# Substitutions in a minibinder against a YchJ-like NTF2-like domain

The target is a YchJ-like middle NTF2-like domain-containing protein from Myxococcota, and the sequence here may cover just one domain of it. The site combines hydrophobic side chains on strands with neighboring helices and loops that carry several arginines. A 66-residue minibinder meets it mainly through its third helix. All structures and binding outcomes here are computed rather than measured.

Target sequence: MRRPDDACPCGSNATYAMCCAPFHAGAEPPDAERLMRARYAAFALGEPRFLYRTLHRDHEDRARPERDFVASLEKHVKRARYRGLRILDRDGPDADGIARVLFAVDVAVAGRDASFVELSSFAVDDGGWRYVGGRSMPKRAAGDLDALRIATFSVASR

Starting binder: MIRIEDLDFDNFEEAKEVFREAFENDDDELVERMKTHSPDTRLLLYAFLMEEEGRRLYEEYLERRR

In silico complex, binder last:
Amino acid sequence: MRRPDDACPCGSNATYAMCCAPFHAGAEPPDAERLMRARYAAFALGEPRFLYRTLHRDHEDRARPERDFVASLEKHVKRARYRGLRILDRDGPDADGIARVLFAVDVAVAGRDASFVELSSFAVDDGGWRYVGGRSMPKRAAGDLDALRIATFSVASR
Amino acid sequence: MIRIEDLDFDNFEEAKEVFREAFENDDDELVERMKTHSPDTRLLLYAFLMEEEGRRLYEEYLERRR
Repeated sequence: MRRPDDACPCGSNATYAMCCAPFHAGAEPPDAERLMRARYAAFALGEPRFLYRTLHRDHEDRARPERDFVASLEKHVKRARYRGLRILDRDGPDADGIARVLFAVDVAVAGRDASFVELSSFAVDDGGWRYVGGRSMPKRAAGDLDALRIATFSVASR
Repeated sequence: MIRIEDLDFDNFEEAKEVFREAFENDDDELVERMKTHSPDTRLLLYAFLMEEEGRRLYEEYLERRR
């Protein structure tokens, strides 16, 4: 989905032009959910420079040269087919400025279902919201998505 | 056996061997790297876990560690 008038892949019911495109073009998302949706759309559409520039300064991938990160993501987006995003829960920002978003992604690679749930953390860095990191699990392991909340997600390690 | 950093979407059967061995040997460090090394490795892992064998091995791995 690469046309501005197409529905945004993030599932917001807006067009790409009216939803994530401004952020891919350089505007700062106003909150963590909008950043998360824009990062999802970047995986779906192939905007790896956006993915690199929205990493929090402490994210380990910031240590990689941008061109190497971009090259690896360009290979990824050619092979992964992103089919949907569903926001399950969110909280924050907390006293340390951390906001979290719990979401499910429908995605296939080489014809195989690789869908997952992730709890992502975000914080303001360098004038904008940035991705700090995440914890994920396969969608099959997450149980009933309608019941899943941030407070209960951490039990996956049990 | 192929190394985790050499996995991609073209070598899924080899990836499954790496994942199977990690779970069967209770290799906690490798299991964590399988989830965090790269988006490609993570999606290969999740594709395996959606299969009957992968789901069974992972569930057994988790039970041994609870």

Each trial modifies the running best, initially the starting binder, and is compared with it. Substitutions always refer to the binder.

## Helix 3 and the binder's N-terminal region

Trial 1. A47R, when placed in the running best, shifts predicted binding unfavorably. A47 on helix 3 rests against the target's loop residue R112, and the variant has no reliable modelled pose. Arginine probably brings too much bulk, as well as a positive charge beside another. The alanine stays.

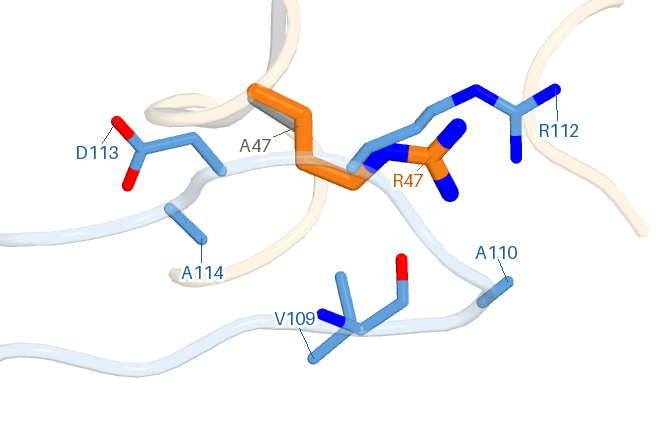
A47R overlaid on the earlier pose near target R112, D113 and A114, with the old side chain gray, the new one orange and target residues blue. Here and below, any dashes link polar atoms that lie close in one sampled model; the description keeps to bonds found in a majority of the models.

Trial 2. If the binder takes on D40E+L49R, its engagement with the target will likely be impaired. On helix 3, D40 hydrogen-bonds to the target's H76 and L49 lies against its P138. The variant cannot be placed with confidence. A longer acid could misalign the hydrogen bond, and arginine is a poor nonpolar partner for proline, but either might be responsible. Neither is kept.

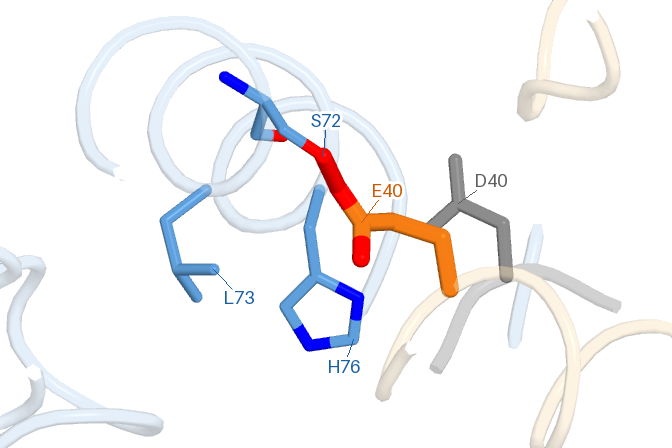
D40E beside target S72, L73 and H76.

Trial 3. With F12H+R42D, the binder is predicted to bind more weakly than the running best. F12 on helix 1 leans on target R112, while R42 on helix 3 only grazes target E118 and S136. No dependable pose emerges. Histidine offers less hydrophobic surface and aspartate could repel E118, though the two effects cannot be separated. Both are dropped.

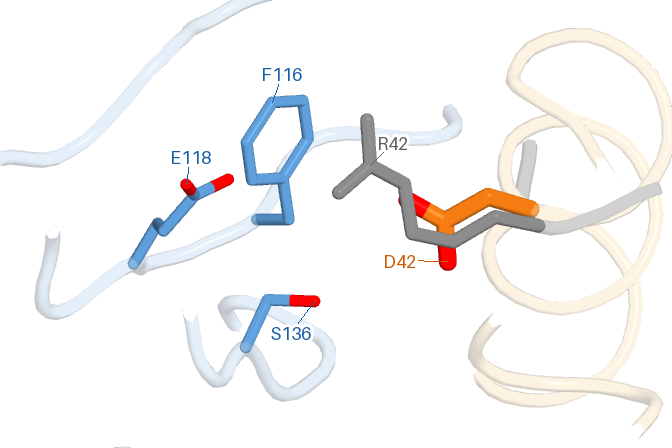
R42D overlaid on the earlier pose near target F116, E118 and S136.

Trial 4. Put simply, F9D should make this binder stick less tightly. F9 reaches from a loop to target R79 and V109, and with aspartate the binding mode becomes uncertain. An acid near R79 sounds attractive, but the binder's D10 already forms that salt bridge. Position 9 seems to supply nonpolar cover instead, and F9 stays.

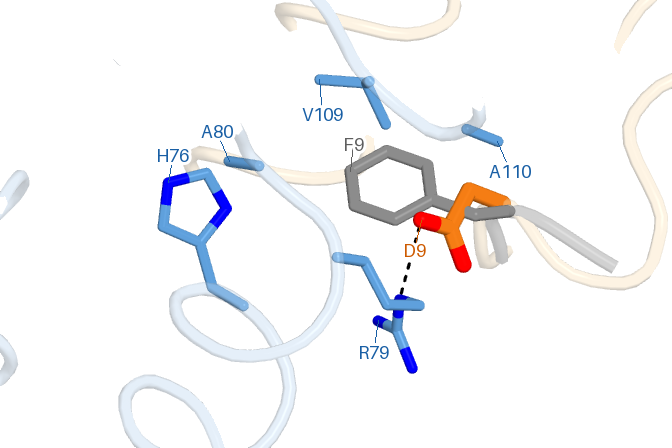
F9D among target H76, R79, A80 and V109.

## The middle of the helix 3 face

Trial 5. Y46Q moves predicted binding in the unfavorable direction. Y46 lies across target A114, F116, S136, M137 and P138, and hydrogen-bonds to S136, including its backbone. The glutamine variant has no trustworthy pose. Glutamine can form hydrogen bonds too, but presumably cannot replace the ring's reach and broad packing surface. Y46 is retained.

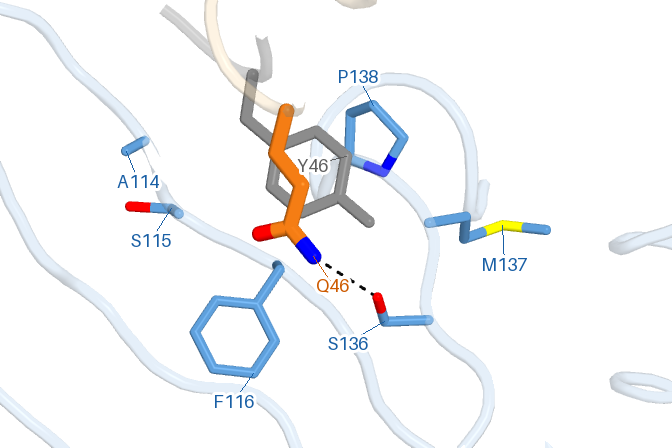
Y46Q with target A114, F116, S136, M137 and P138.

Trial 6. With L43F+M50F, engagement will likely be impaired. L43 nestles among target H76, V107, V109, A114 and F116. M50 lies along target D113 and R140, with a backbone-mediated hydrogen bond to the latter. The model cannot settle on a placement for the variant. A rigid ring might crowd the hollow around position 43 or fit badly at 50, and the pair is discarded without showing which.

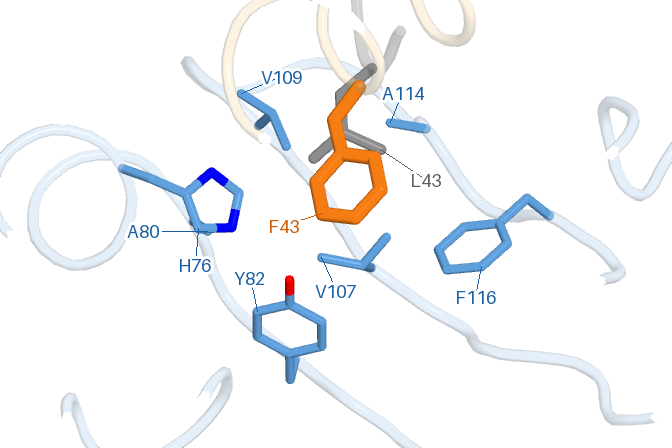
L43F surrounded by target H76, Y82, V107, V109, A114 and F116.

Trial 7. Evaluated alone, L43K gives weaker predicted binding than the running best. The leucine's snug contacts give way to an ill-defined pose. Burying a charged amine among the target's valines and F116 is probably costly, so leucine remains.

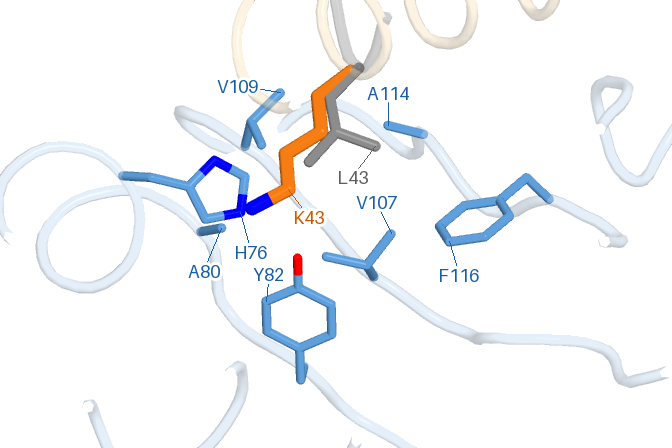
L43K overlaid on the earlier pose near target H76, V107, V109 and F116.

## The rim around target R79, R112 and R140

Trial 8. M50A is expected to leave the binder sticking about as tightly as before. Alanine only just reaches target D113 and R140, where methionine made close contact. That suggests the methionine's bulk contributes little at this charged edge. With no gain, the running best is unchanged.

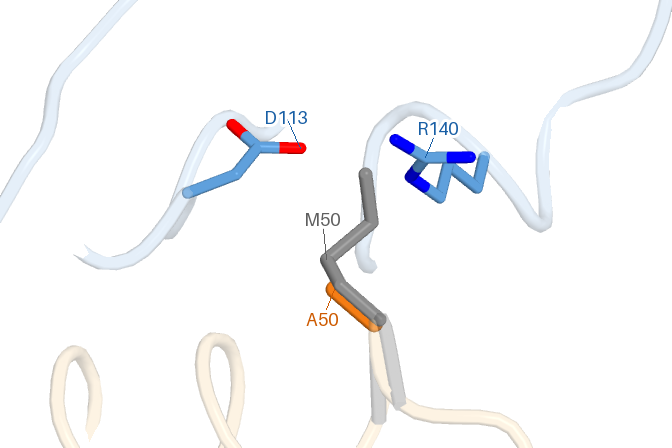
M50A next to target D113 and R140.

Trial 9. F9M, placed in the running best, leaves predicted binding roughly where it was. Methionine covers target R79 and V109 as phenylalanine does. Together with F9D, this implies that the position needs a sizable hydrophobic side chain, though not necessarily an aromatic one. The substitution is not carried forward.

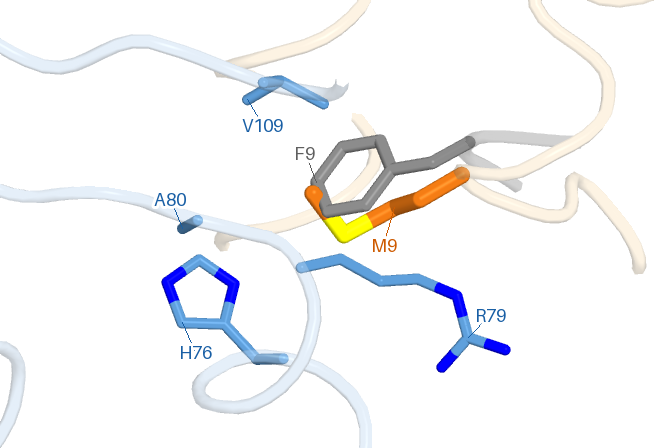
F9M with target H76, R79, A80 and V109.

Trial 10. If the binder takes on A47E, its engagement will likely suffer. Glutamate might have paired with target R112, which the alanine touches, yet the variant has no convincing pose. Since both charges fare worse here, limited room is a better explanation than charge sign. A47 stays.

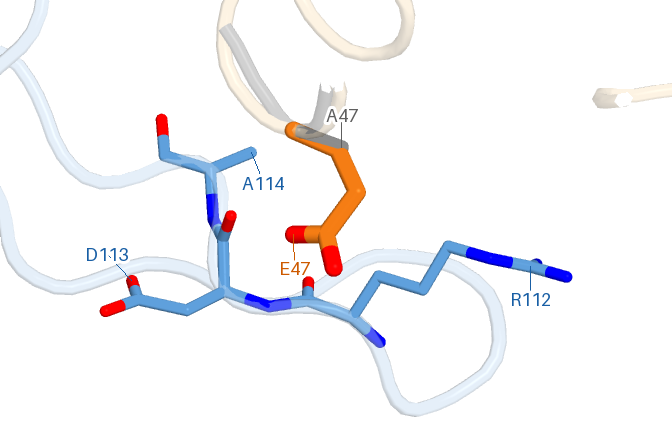
A47E overlaid on the earlier pose beside target R112, D113 and A114.

Trial 11. With R55Q, the binder is predicted to bind more strongly than the running best. R55 on helix 4 puts a positive charge close to target R140, whereas the neutral glutamine settles against that arginine. The gain plausibly comes from relieving repulsion while keeping a polar side chain at the edge. R55Q joins the running best.

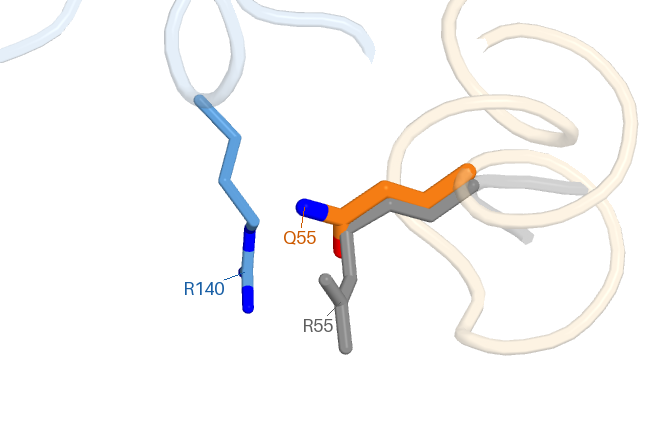
R55Q beside target R140.

Trial 12. A47M+E51V is predicted to make the binder stick far less tightly. A47 abuts target R112, and E51, in the loop after helix 3, brushes the same residue. The variant's placement is unresolved. Crowding by methionine would fit the other results at 47, but losing an acid near R112 may also matter. Neither is adopted.

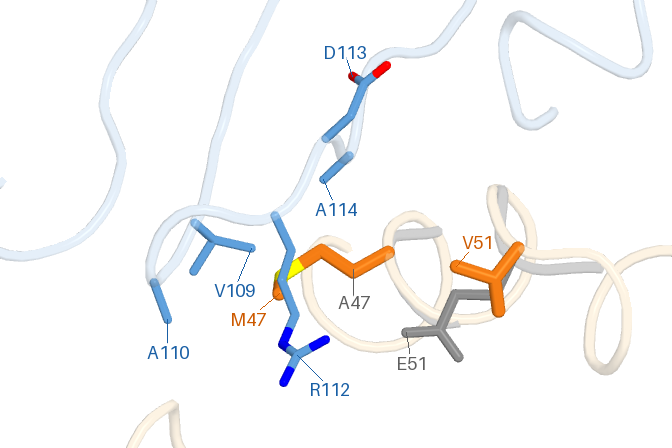
A47M+E51V overlaid on the earlier pose near target V109, A110, R112, D113 and A114.

## Helix 3 along the target's strands and out to R140

Trial 13. R42M shifts predicted binding favorably. The arginine makes only glancing contact with target S136, while methionine lies against target F116. A flexible nonpolar chain suits an aromatic surface, and it probably extends the hydrophobic patch formed by the binder's L43 and Y46. R42M is carried forward alongside R55Q.

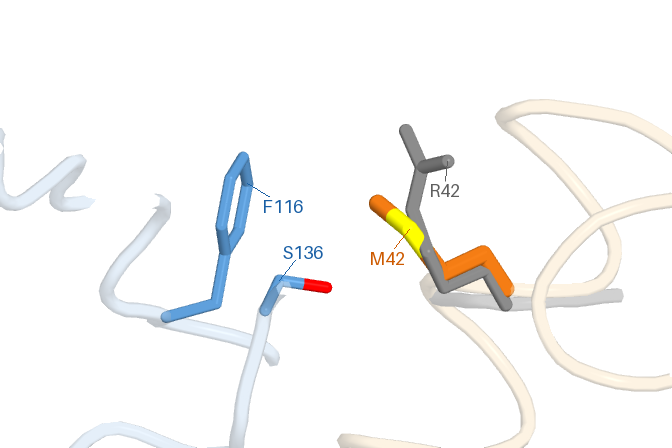
R42M near target F116 and S136.

Trial 14. With L49M, engagement will likely be impaired. Both leucine and methionine touch target P138, so the contacts do not explain the difference. Leucine's branched, less flexible shape may simply fit better, and it is kept.

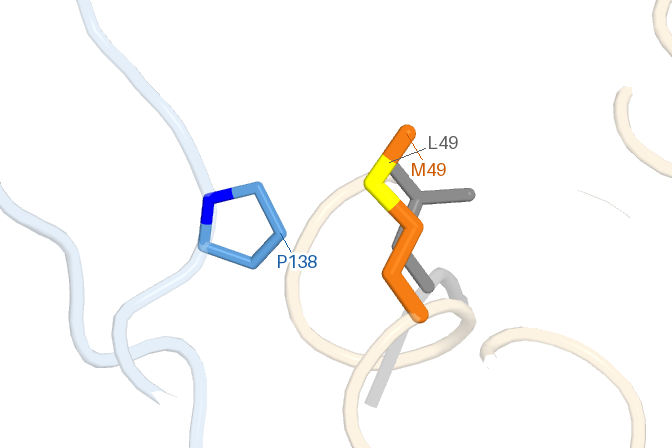
L49M beside target P138.

Trial 15. The Y46V variant is predicted to bind far more weakly than the running best. Valine still touches target A114, F116 and P138, but loses M137 and the hydrogen bonding to S136. Elsewhere, the binder's L43 loses contact with target H76 and V107, while its F9 picks up target A110 and R112, suggesting that the binder shifts on the site. Neither polarity alone, as in Y46Q, nor a small hydrophobic group appears to replace tyrosine, which stays.

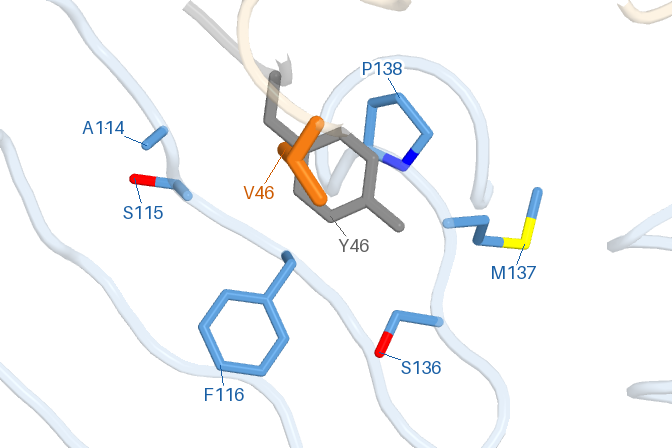
Y46V with target A114, F116, S136, M137 and P138.

Trial 16. L43A is expected to make the binder stick much less tightly. No credible pose remains once the leucine is trimmed. Alanine is nonpolar and favors helices, but is probably too short to fill the space between target H76, V107 and F116. Size seems to matter as well as hydrophobicity, and L43 is retained.

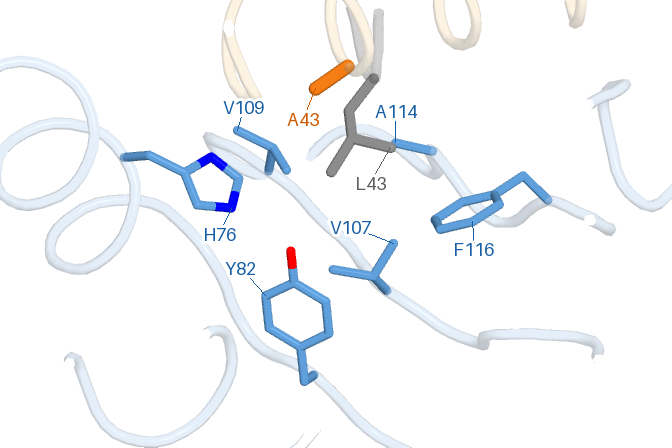
L43A among target H76, Y82, V107, V109, A114 and F116.

Trial 17. T41V+M50E, placed in the running best, shifts predicted binding favorably. Position 41 on helix 3 has no consistent target contact as either residue. E50 still lies along target D113 and R140, and a salt bridge to R140 replaces methionine's backbone-mediated hydrogen bond, though the new acid also sits near the like-charged D113.

Nearby, the binder's Q55 loses a hydrogen bond to R140. Its F9 gains contact with target H76, while D40 loses its packing there and L43 loses target V109. The salt bridge is an appealing explanation for the gain, but T41V could contribute through the binder's own fold, and neither substitution is tested alone. Both are kept.

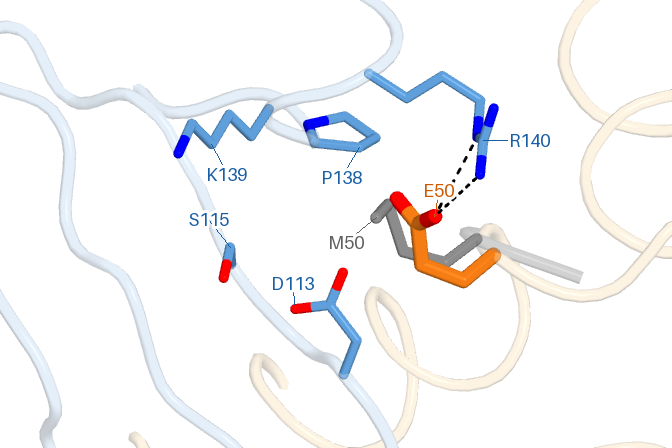
M50E with target D113, S115, P138, K139 and R140.

## The whole interface

The overall best carries T41V+R42M+M50E+R55Q. Its predicted binding is far better than the starting binder's, and its interface is modelled with confidence.

Final binder: MIRIEDLDFDNFEEAKEVFREAFENDDDELVERMKTHSPDVMLLLYAFLEEEEGQRLYEEYLERRR

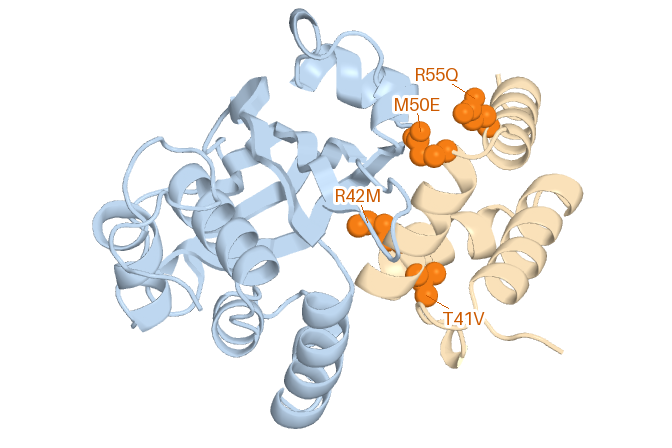
The whole final complex, with the target pale blue, the binder pale orange and side chains that differ from the start as orange spheres.

The predictions favor a binder anchored by leucine at 43, filling the hollow by target H76, V107, A114 and F116, and by tyrosine at 46, spanning F116 to P138 and hydrogen-bonding to S136. Around them they favor methionine at 42 against target F116, leucine at 49 against P138, and a large hydrophobic residue at 9 over R79 and V109. The binder's D10, F12 and D40 meet target R79, R112 and H76 respectively, though their individual importance is not isolated.

Near target R140, the predictions favor neutral glutamine over arginine at 55, and glutamate at 50, at least together with valine at 41. They argue against shrinking 43 or 46, putting charge at 9 or 43, and enlarging the alanine at 47. Even beside this target's arginines, an added acid is disfavored where it replaces hydrophobic cover on the valine patch or appears to lack room.